User: The target is a universal stress protein from Acidaminococcus: MFKKILVPVDGSSTSWRALETAKDLAVKYDGELIVAHIVQTYSSADLYINSLDQTAVAAENDQLTRIGSSVLDTARTKMEGFTGKVDYLMDVGHASDRIIELSKDKHADAIVIGSRGLSGIAEFFLGSVSSRVAQYAAVPVLIVK
The starting minibinder, 63 residues long, is: ELIIPISSAKSLEEARDFLREFLEDNGGDFDNVPSEEDDDDRYQFEFRLPGSDIEEILVIPKQ

Co-folded model of the target and the binder:
């Protein structure tokens, strides 16, 4: 275990603590990291329900992608000095679903994930993404609070 | 280090044995694991690694 670790990041302080924990584990166990950011974009249902036009939705999705690229650039900076293999990727979709599928597709043997994301509610110990990943992943999940 | 990698556990005892080995490798203390849950599909453990006050949760799928 910890030979190939999937680390979802969203720019929150908890995601950066998860990245640091995953880095330390990869050093200890001679593992590699996959650092992933999931962009959740507007869907066809969102256009219908919210009466959004396609031009406004396209502009918003482009901004979300640029923010995601910035998150991954920050992750690269935080990973300076790590000598193991690190892959950075951006994926699109529902965050928990994509994280679970990426763990399978990339053959990760563990997921290290922050307990809450950018919208974390202080009263709850887990956010919806980390809770669903822990519930449905086929590999062990280490949640970093 | 870890002798037997685990992707899922057949029993609570197997999940506990993995956690114990993991904590020993990382200087942790299994005897002070704050909580332990055994639900339909998962084993769950809450603990702290040494040198950190940050709590962590390990969730291991059931086989």
């Amino acid at each position: 275990m910890f030979k190939k670790i999937l680390v979802p990041v969203d720019g929150s302080s908890t995601s950066w603590r998860a990245l640091e924990t995953a880095k330390d584990l990869a050093v200890k166990y001679d593992g590699e990291l996959i650092v992933a950011h999931i962009v959740q974009t507007y869907s066809s249902a969102d256009l219908y329900i919210n009466s959004l036009d396609q031009t406004a939705v396209a502009a918003e999705n482009d901004q979300l992608t640029r923010i995601g690229s910035s998150v991954l650039d920050t992750a690269r900076t935080k990973m300076e000095g790590f000598t193991g293999k690190v892959d950075y990727l951006m994926d699109v979709g529902h965050a928990s679903d994509r994280i679970i599928e990426l763990s399978k597709d990339k053959h990760a043997d563990a997921i290290v994930i922050g307990s809450r994301g950018l919208s974390g509610i202080a009263e709850f110990f887990l956010g919806s993404v980390s809770s669903r990943v822990a519930q449905y992943a086929a590999v062990p999940v280490l949640i970093v609070k | 280090e870890l002798i037997i990698p685990i992707s899922s556990a057949k029993s609570l005892e197997e999940a506990r044995d993995f956690l114990r080995e993991f904590l020993e490798d990382n200087g942790g203390d299994f005897d002070n694991v704050p909580s332990e849950e055994d639900d339909d599909d998962r084993y769950q453990f809450e603990f702290r690694l040494p040198g950190s006050d940050i709590e962590e949760i390990l969730v291991i799928p059931k086989q």
Where do they meet?

Model: The binder's third strand pairs with the target strand running from V141 to V144. Its first helix lies against target M1, F2, L25, K28 and Y29, while binder R42 hydrogen bonds to the backbone of target A134, Q135 and A137. All structures and binding effects here are computed, and none is measured.

User: What does F18→L do in the binder's first helix?

Model: It underperforms badly in silico. F18 rests against target M1, and with leucine no reliable complex is predicted. The smaller side chain may fail to fill the aromatic ring's space, either at the interface or within the binder.

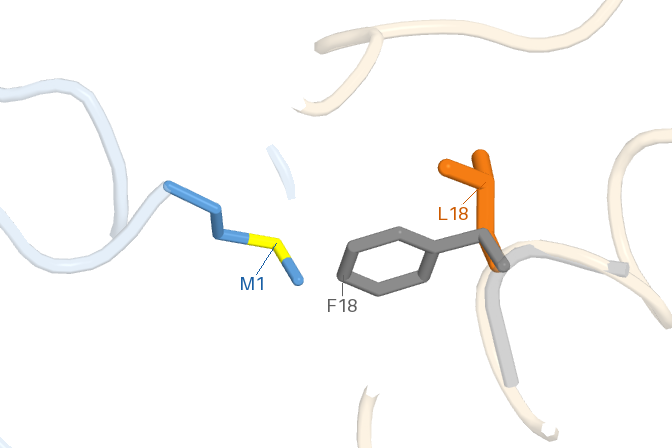
F18→L near target M1, with the old side chain in gray, the new one in orange and target residues in blue. Only one of the repeated predictions is pictured each time, with dashes for its possible hydrogen bonds; the discussion ignores those that don't recur across predictions.

User: And E1→T, L2→R and L58→E together?

Model: This design ranks far worse, with no dependable binding pose. Binder E1 only grazes target Y29, but L2 lies against target F2 and Y29, and L58 against target L142. Putting charges on these hydrophobic contacts is a plausible cause, though the substitutions cannot be judged separately.

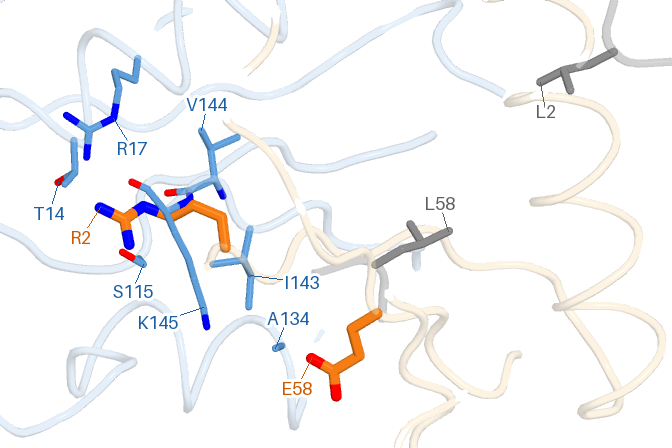
L2→R and L58→E laid onto the earlier pose, with target T14, R17, S115, A134, I143, V144 and K145.

User: How about F18→Y, F22→I and I57→N?

Model: They are predicted to be very damaging, leaving the binder's placement uncertain. F18 and F22 cover target M1, F2 and L25, while I57 sits against target I143 and K145. The set adds a hydroxyl, removes a ring and makes a strand residue polar, and any of these could be responsible.

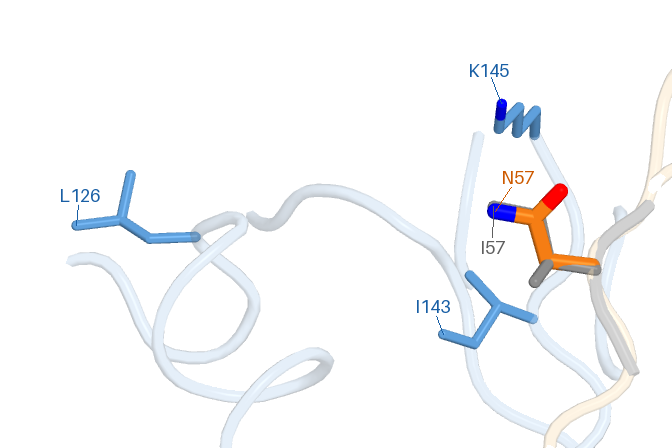
I57→N with target L126, I143 and K145.

User: What happens with L58→Y alone?

Model: The design ranks far worse. Leucine in the binder's pairing strand fits against target L142, whereas tyrosine yields no trustworthy pose. Tyrosine also has a largely nonpolar surface, so its size, shape or hydroxyl may be the difficulty.

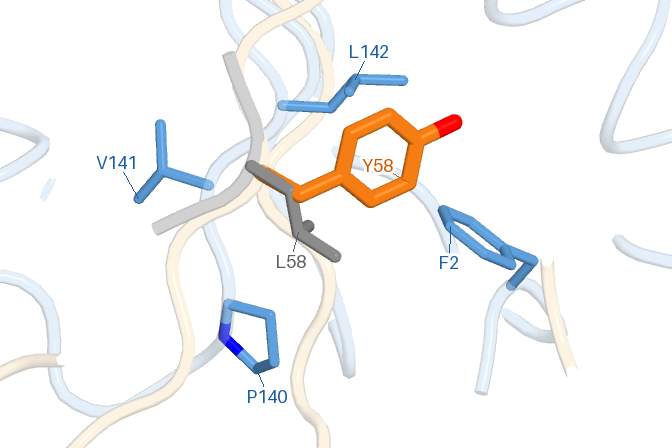
L58→Y laid onto the earlier pose, with target F2, P140, V141 and L142.

User: And L19→M, in the first helix?

Model: It outperforms the start in silico and is carried forward as the best design so far. Neither side chain steadily touches the target, and binder I54 and I57 actually lose side-chain contact with target K145 and I143, respectively. The contacts don't explain the gain, which might come from packing inside the binder.

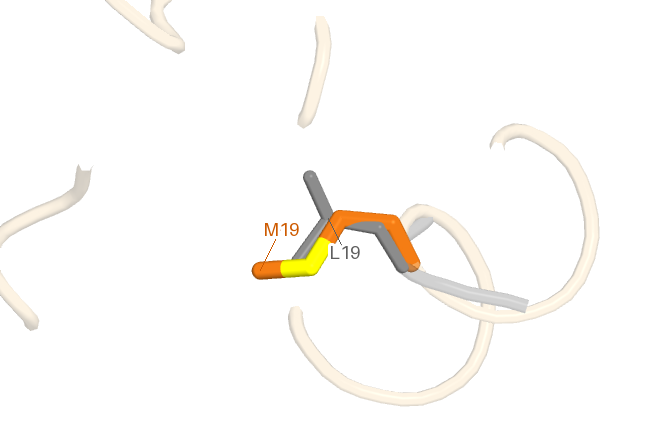
L19→M, with no target residue close enough to draw.

User: What about I6→S, I54→V and I57→L on top of that?

Model: The modelled interface deteriorates sharply. Serine gives up the loop contact that I6 makes with target M1. Position 54 moves from target R17 to V144 and K145, and position 57 trades target K145 for I143 while keeping its backbone hydrogen bond. Binder N26 also stops leaning on target K28. The loss can't be assigned to any one change.

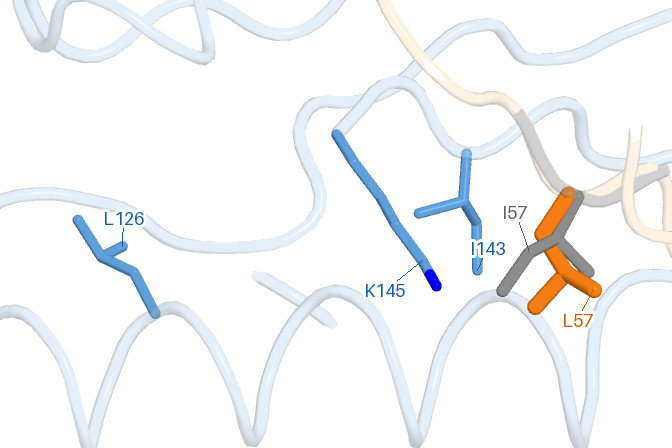
I57→L with target L126, I143 and K145.

User: How does N26→L fare?

Model: It ranks worse than the best design so far. The helix residue N26 lies along target K28 and hydrogen bonds to target Y29. Leucine touches both but cannot form that bond. Although binder F22 and I57 gain contacts with target Y29 and F125, respectively, the extra packing apparently does not make up for the lost amide.

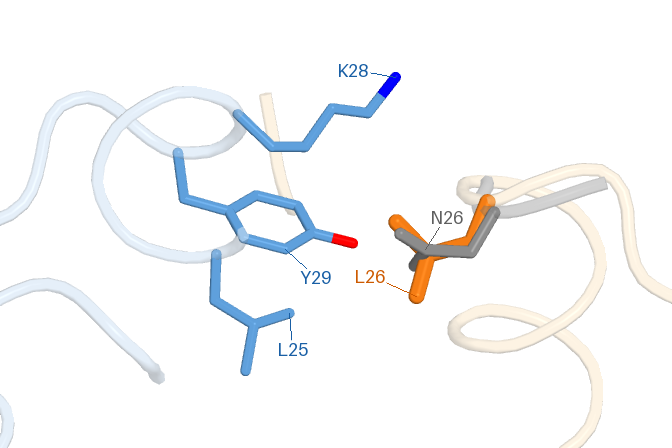
N26→L with target L25, K28 and Y29.

User: And its neighbor, D25→A?

Model: This underperforms in silico. Alanine keeps the backbone hydrogen bond to target K28 but loses the bond that aspartate makes to target Y29. Together with N26→L, this suggests that the tyrosine's hydroxyl favors polar partners on the binder's helix.

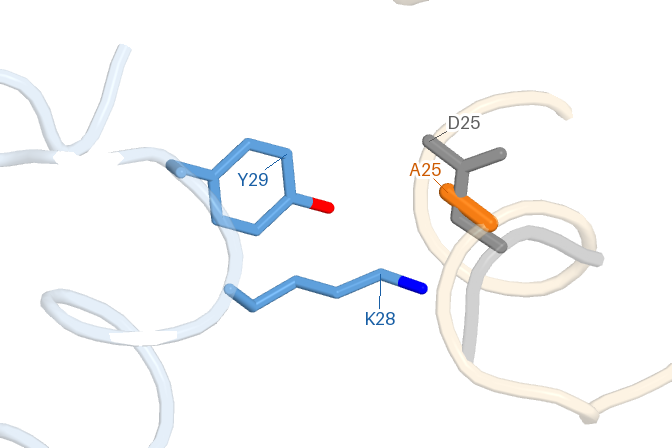
D25→A with target K28 and Y29.

User: What does I57→L do by itself?

Model: It is predicted to be damaging, though less so than the earlier set containing it. The backbone bond to target I143 survives, the side chain shifts from target K145 to I143, and binder E46 gains a salt bridge to K145. These contacts give no clear reason for the loss. Isoleucine branches next to the backbone, which generally suits strands, so it may hold this one in shape better.

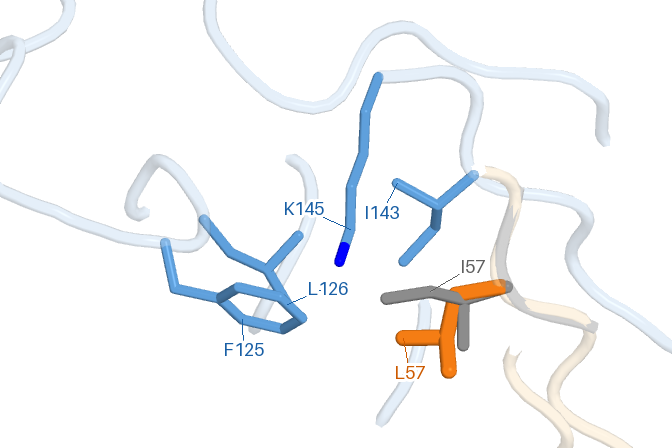
I57→L with target F125, L126, I143 and K145.

User: And F22→H, F47→Y and I57→L combined?

Model: The design ranks far worse. Histidine keeps contact with target F2 but not L25, and tyrosine in the second strand only brushes target L142, which F47 sits against. L57 shifts as before, E46 again pairs with target K145, and binder E56 picks up target L142. The drop exceeds that of I57→L alone, so one or both of the more polar rings probably add to it.

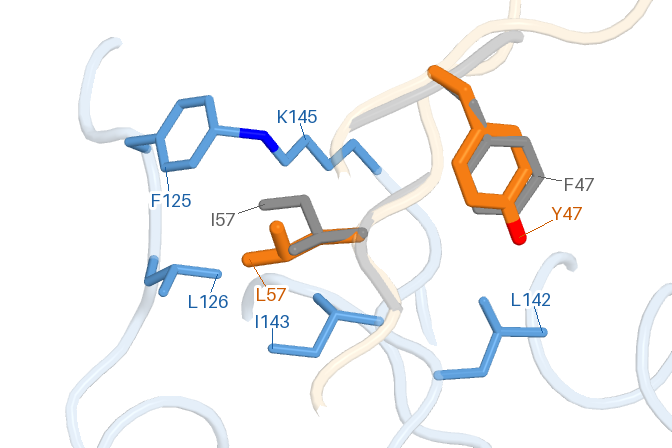
I57→L and F47→Y with target F125, L126, L142, I143 and K145.

User: What about I54→E, in the loop before the third strand?

Model: The modelled interface deteriorates. Isoleucine lies against target R17. Glutamate sits by target K145 instead, forming no salt bridge, and binder E55 loses its packing there. An opposite charge nearby seems a poor exchange for nonpolar contact with the arginine.

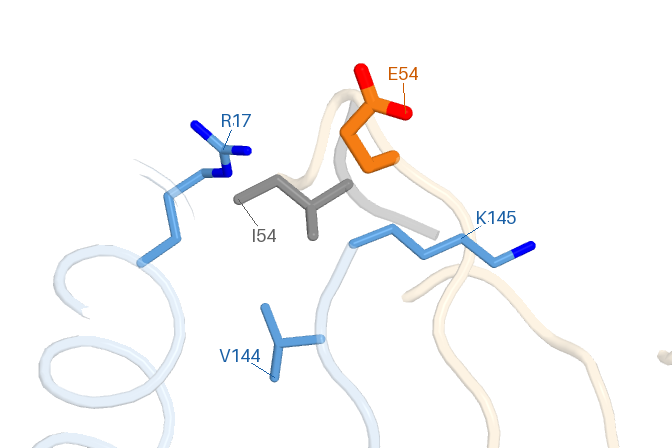
I54→E with target R17, V144 and K145.

User: And E55→V, next door?

Model: It is predicted to be tolerated, ranking about the same, and is not carried forward. Valine loses the salt bridge to target K145 but keeps the backbone hydrogen bond and packing with it, while binder D25 settles against target Y29. The charge at position 55 looks dispensable.

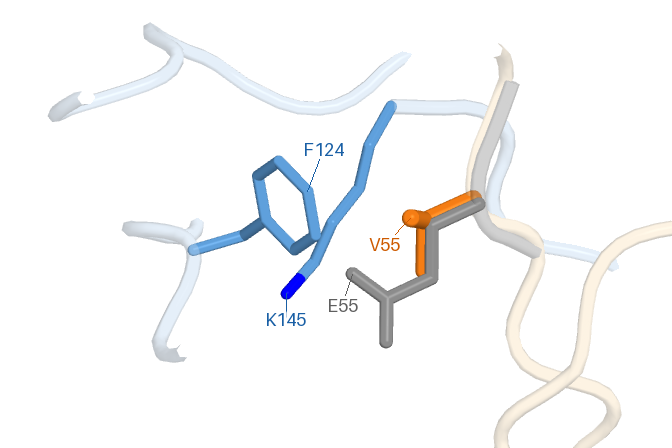
E55→V with target F124 and K145.

User: How does E46→R in the second strand do?

Model: It ranks worse. In the best design so far, E46 has only a marginal contact with target K145. Arginine brings a positive charge close to that lysine, and repulsion is the likely cost, even though binder I54 regains contact with K145.

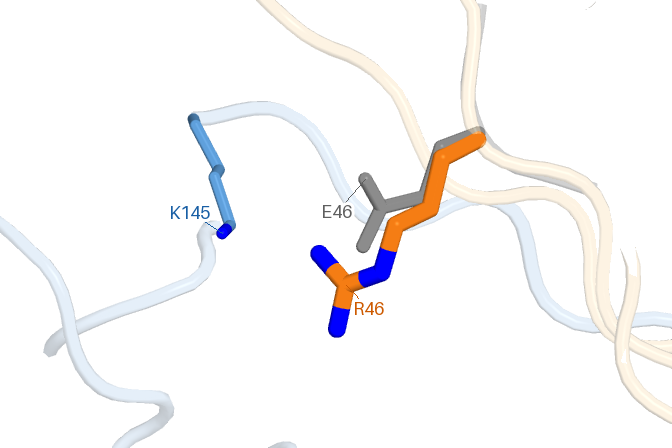
E46→R with target K145.

User: What about P5→N, S7→T and E56→Y?

Model: The modelled interface improves, and all three are carried forward in the new best design so far. P5 has no lasting target contact, whereas asparagine hydrogen bonds to the backbone of target M1. S7 skims target A138 to P140, whereas threonine rests on target D109. In the pairing strand, tyrosine lies on target T21, L142 and V144, which glutamate hardly reaches, and binder I57 regains target I143. A ring plausibly suits that mostly nonpolar patch, but the credit belongs to the set.

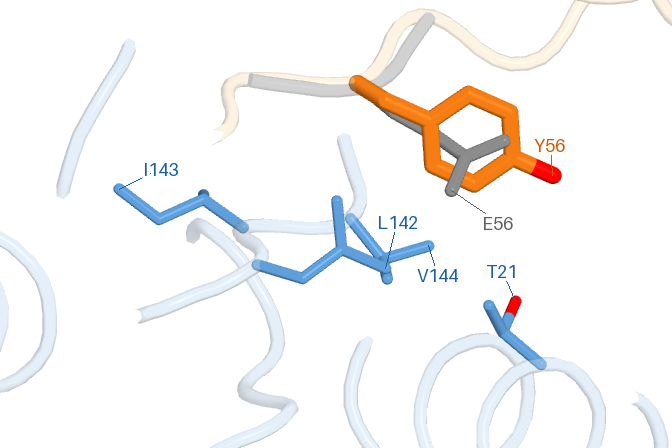
E56→Y with target T21, L142, I143 and V144.

User: And E55→P?

Model: The ranking is essentially unchanged, so glutamate stays. Proline preserves both the packing and the backbone hydrogen bond with target K145. Since it has no backbone NH, the bond presumably uses its carbonyl. As with valine, the main chain seems to matter more than the side chain.

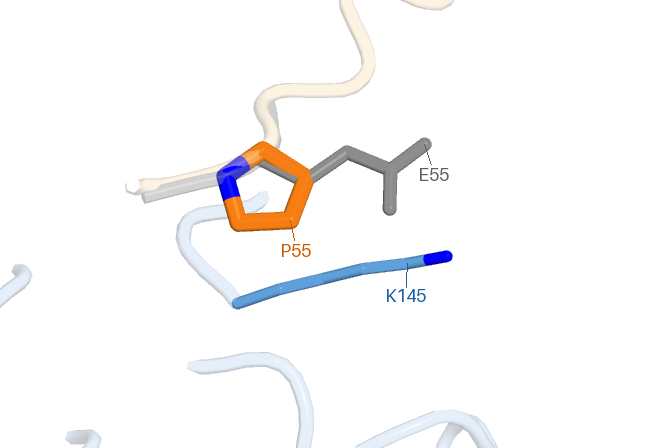
E55→P with target K145.

User: What does L2→P do near the binder's N-terminus?

Model: It is predicted to be tolerated, with no real gain, and leucine stays. Proline gives up leucine's contact with target Y29, while binder D25 gains one there. The leucine contact therefore appears expendable in this design.

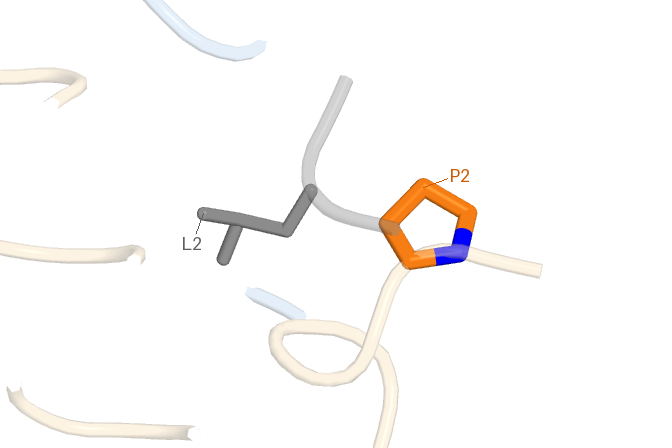
L2→P, with the old binder laid onto the new pose and no target residue close enough to draw.

User: And P34→E, in the first strand?

Model: This is predicted to be advantageous and joins the best design so far. Neither residue has a steady target contact, so the interface offers no explanation. Replacing proline restores a backbone NH and adds a negative charge, either of which might act indirectly.

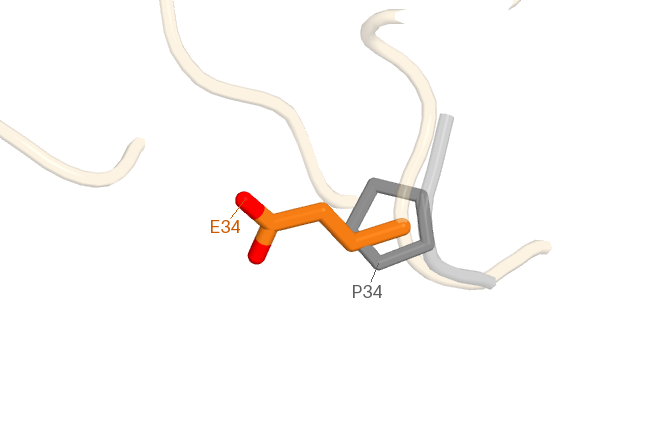
P34→E, with no target residue close enough to draw.

User: How about T7→Y, N26→Q and L58→Y?

Model: The design underperforms by a wide margin in silico. Y7 adds target P140 to its contact with D109, and Q26 keeps asparagine's contacts with target K28 and Y29. Y58 spreads beyond target L142 onto F2 and P140. Meanwhile binder L2, F18 and P61 lose target Y29, M1 and A138, respectively. The added bulk may push neighbors away. L58→Y is a suspect given its earlier result, though it is not isolated here.

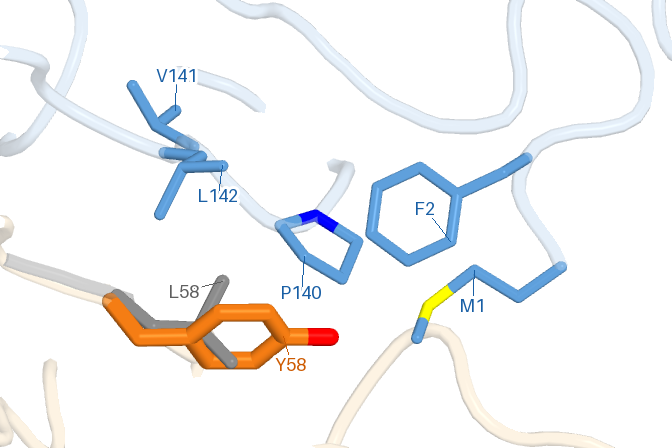
L58→Y with target M1, F2, P140, V141 and L142.

User: And P61→L, in the third strand?

Model: It ranks far worse. Proline nestles against the target loop of A138, V139 and P140, and leucine loses P140. Binder T7 and V59 also part from target D109 and A134, respectively. Proline's compact, rigid ring probably helps seat this whole end of the binder.

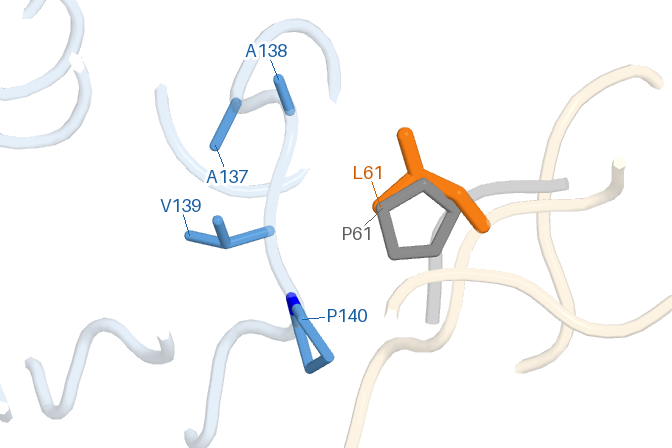
P61→L with target A137, A138, V139 and P140.

User: Which design is best overall?

Model: The one carrying P5→N, S7→T, L19→M, P34→E and E56→Y. It ranks far better than the start and its interface is predicted with confidence, although whether it really binds is unknown.
Its sequence is: ELIINITSAKSLEEARDFMREFLEDNGGDFDNVESEEDDDDRYQFEFRLPGSDIEYILVIPKQ

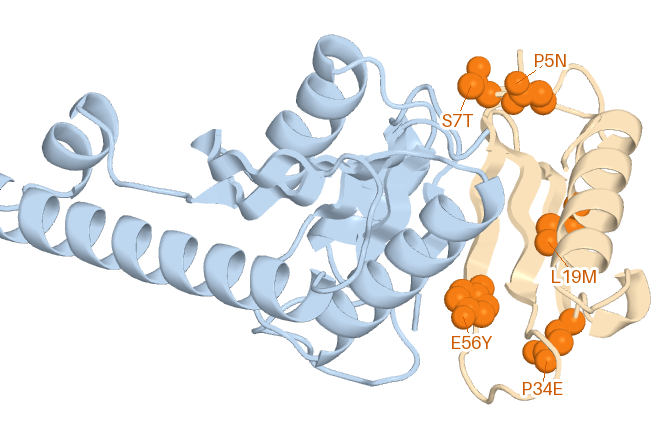
The whole final complex, with the target in pale blue, the binder in pale orange and side chains that differ from the start as orange spheres.

User: What does this target want from a binder?

Model: The predictions favor a strand in which binder positions 55, 57 and 59 bond to the backbone of target K145, I143 and V141. Along it, they prefer isoleucine to leucine at 57, leucine to tyrosine at 58 against target L142, and proline at 61 against the target's A138 to P140 loop. Y56, N5 and T7 are favored as a group.

On the binder's helix, they favor F18 against target M1, and hydrogen-bonding side chains at 25 and 26 for target Y29. I54 against target R17 is preferred to glutamate. Binder F22, F47 and R42 also form part of the modelled interface, but the phenylalanines change only in combinations and R42 is untested. Positions 2 and 55 accept the single substitutions tried, and M19 and E34 help without steady target contact.

The predictions argue against positive charge at binder position 46 near target K145, removing the hydrogen bonds to target Y29, and, more tentatively, making the hydrophobic contacts more polar.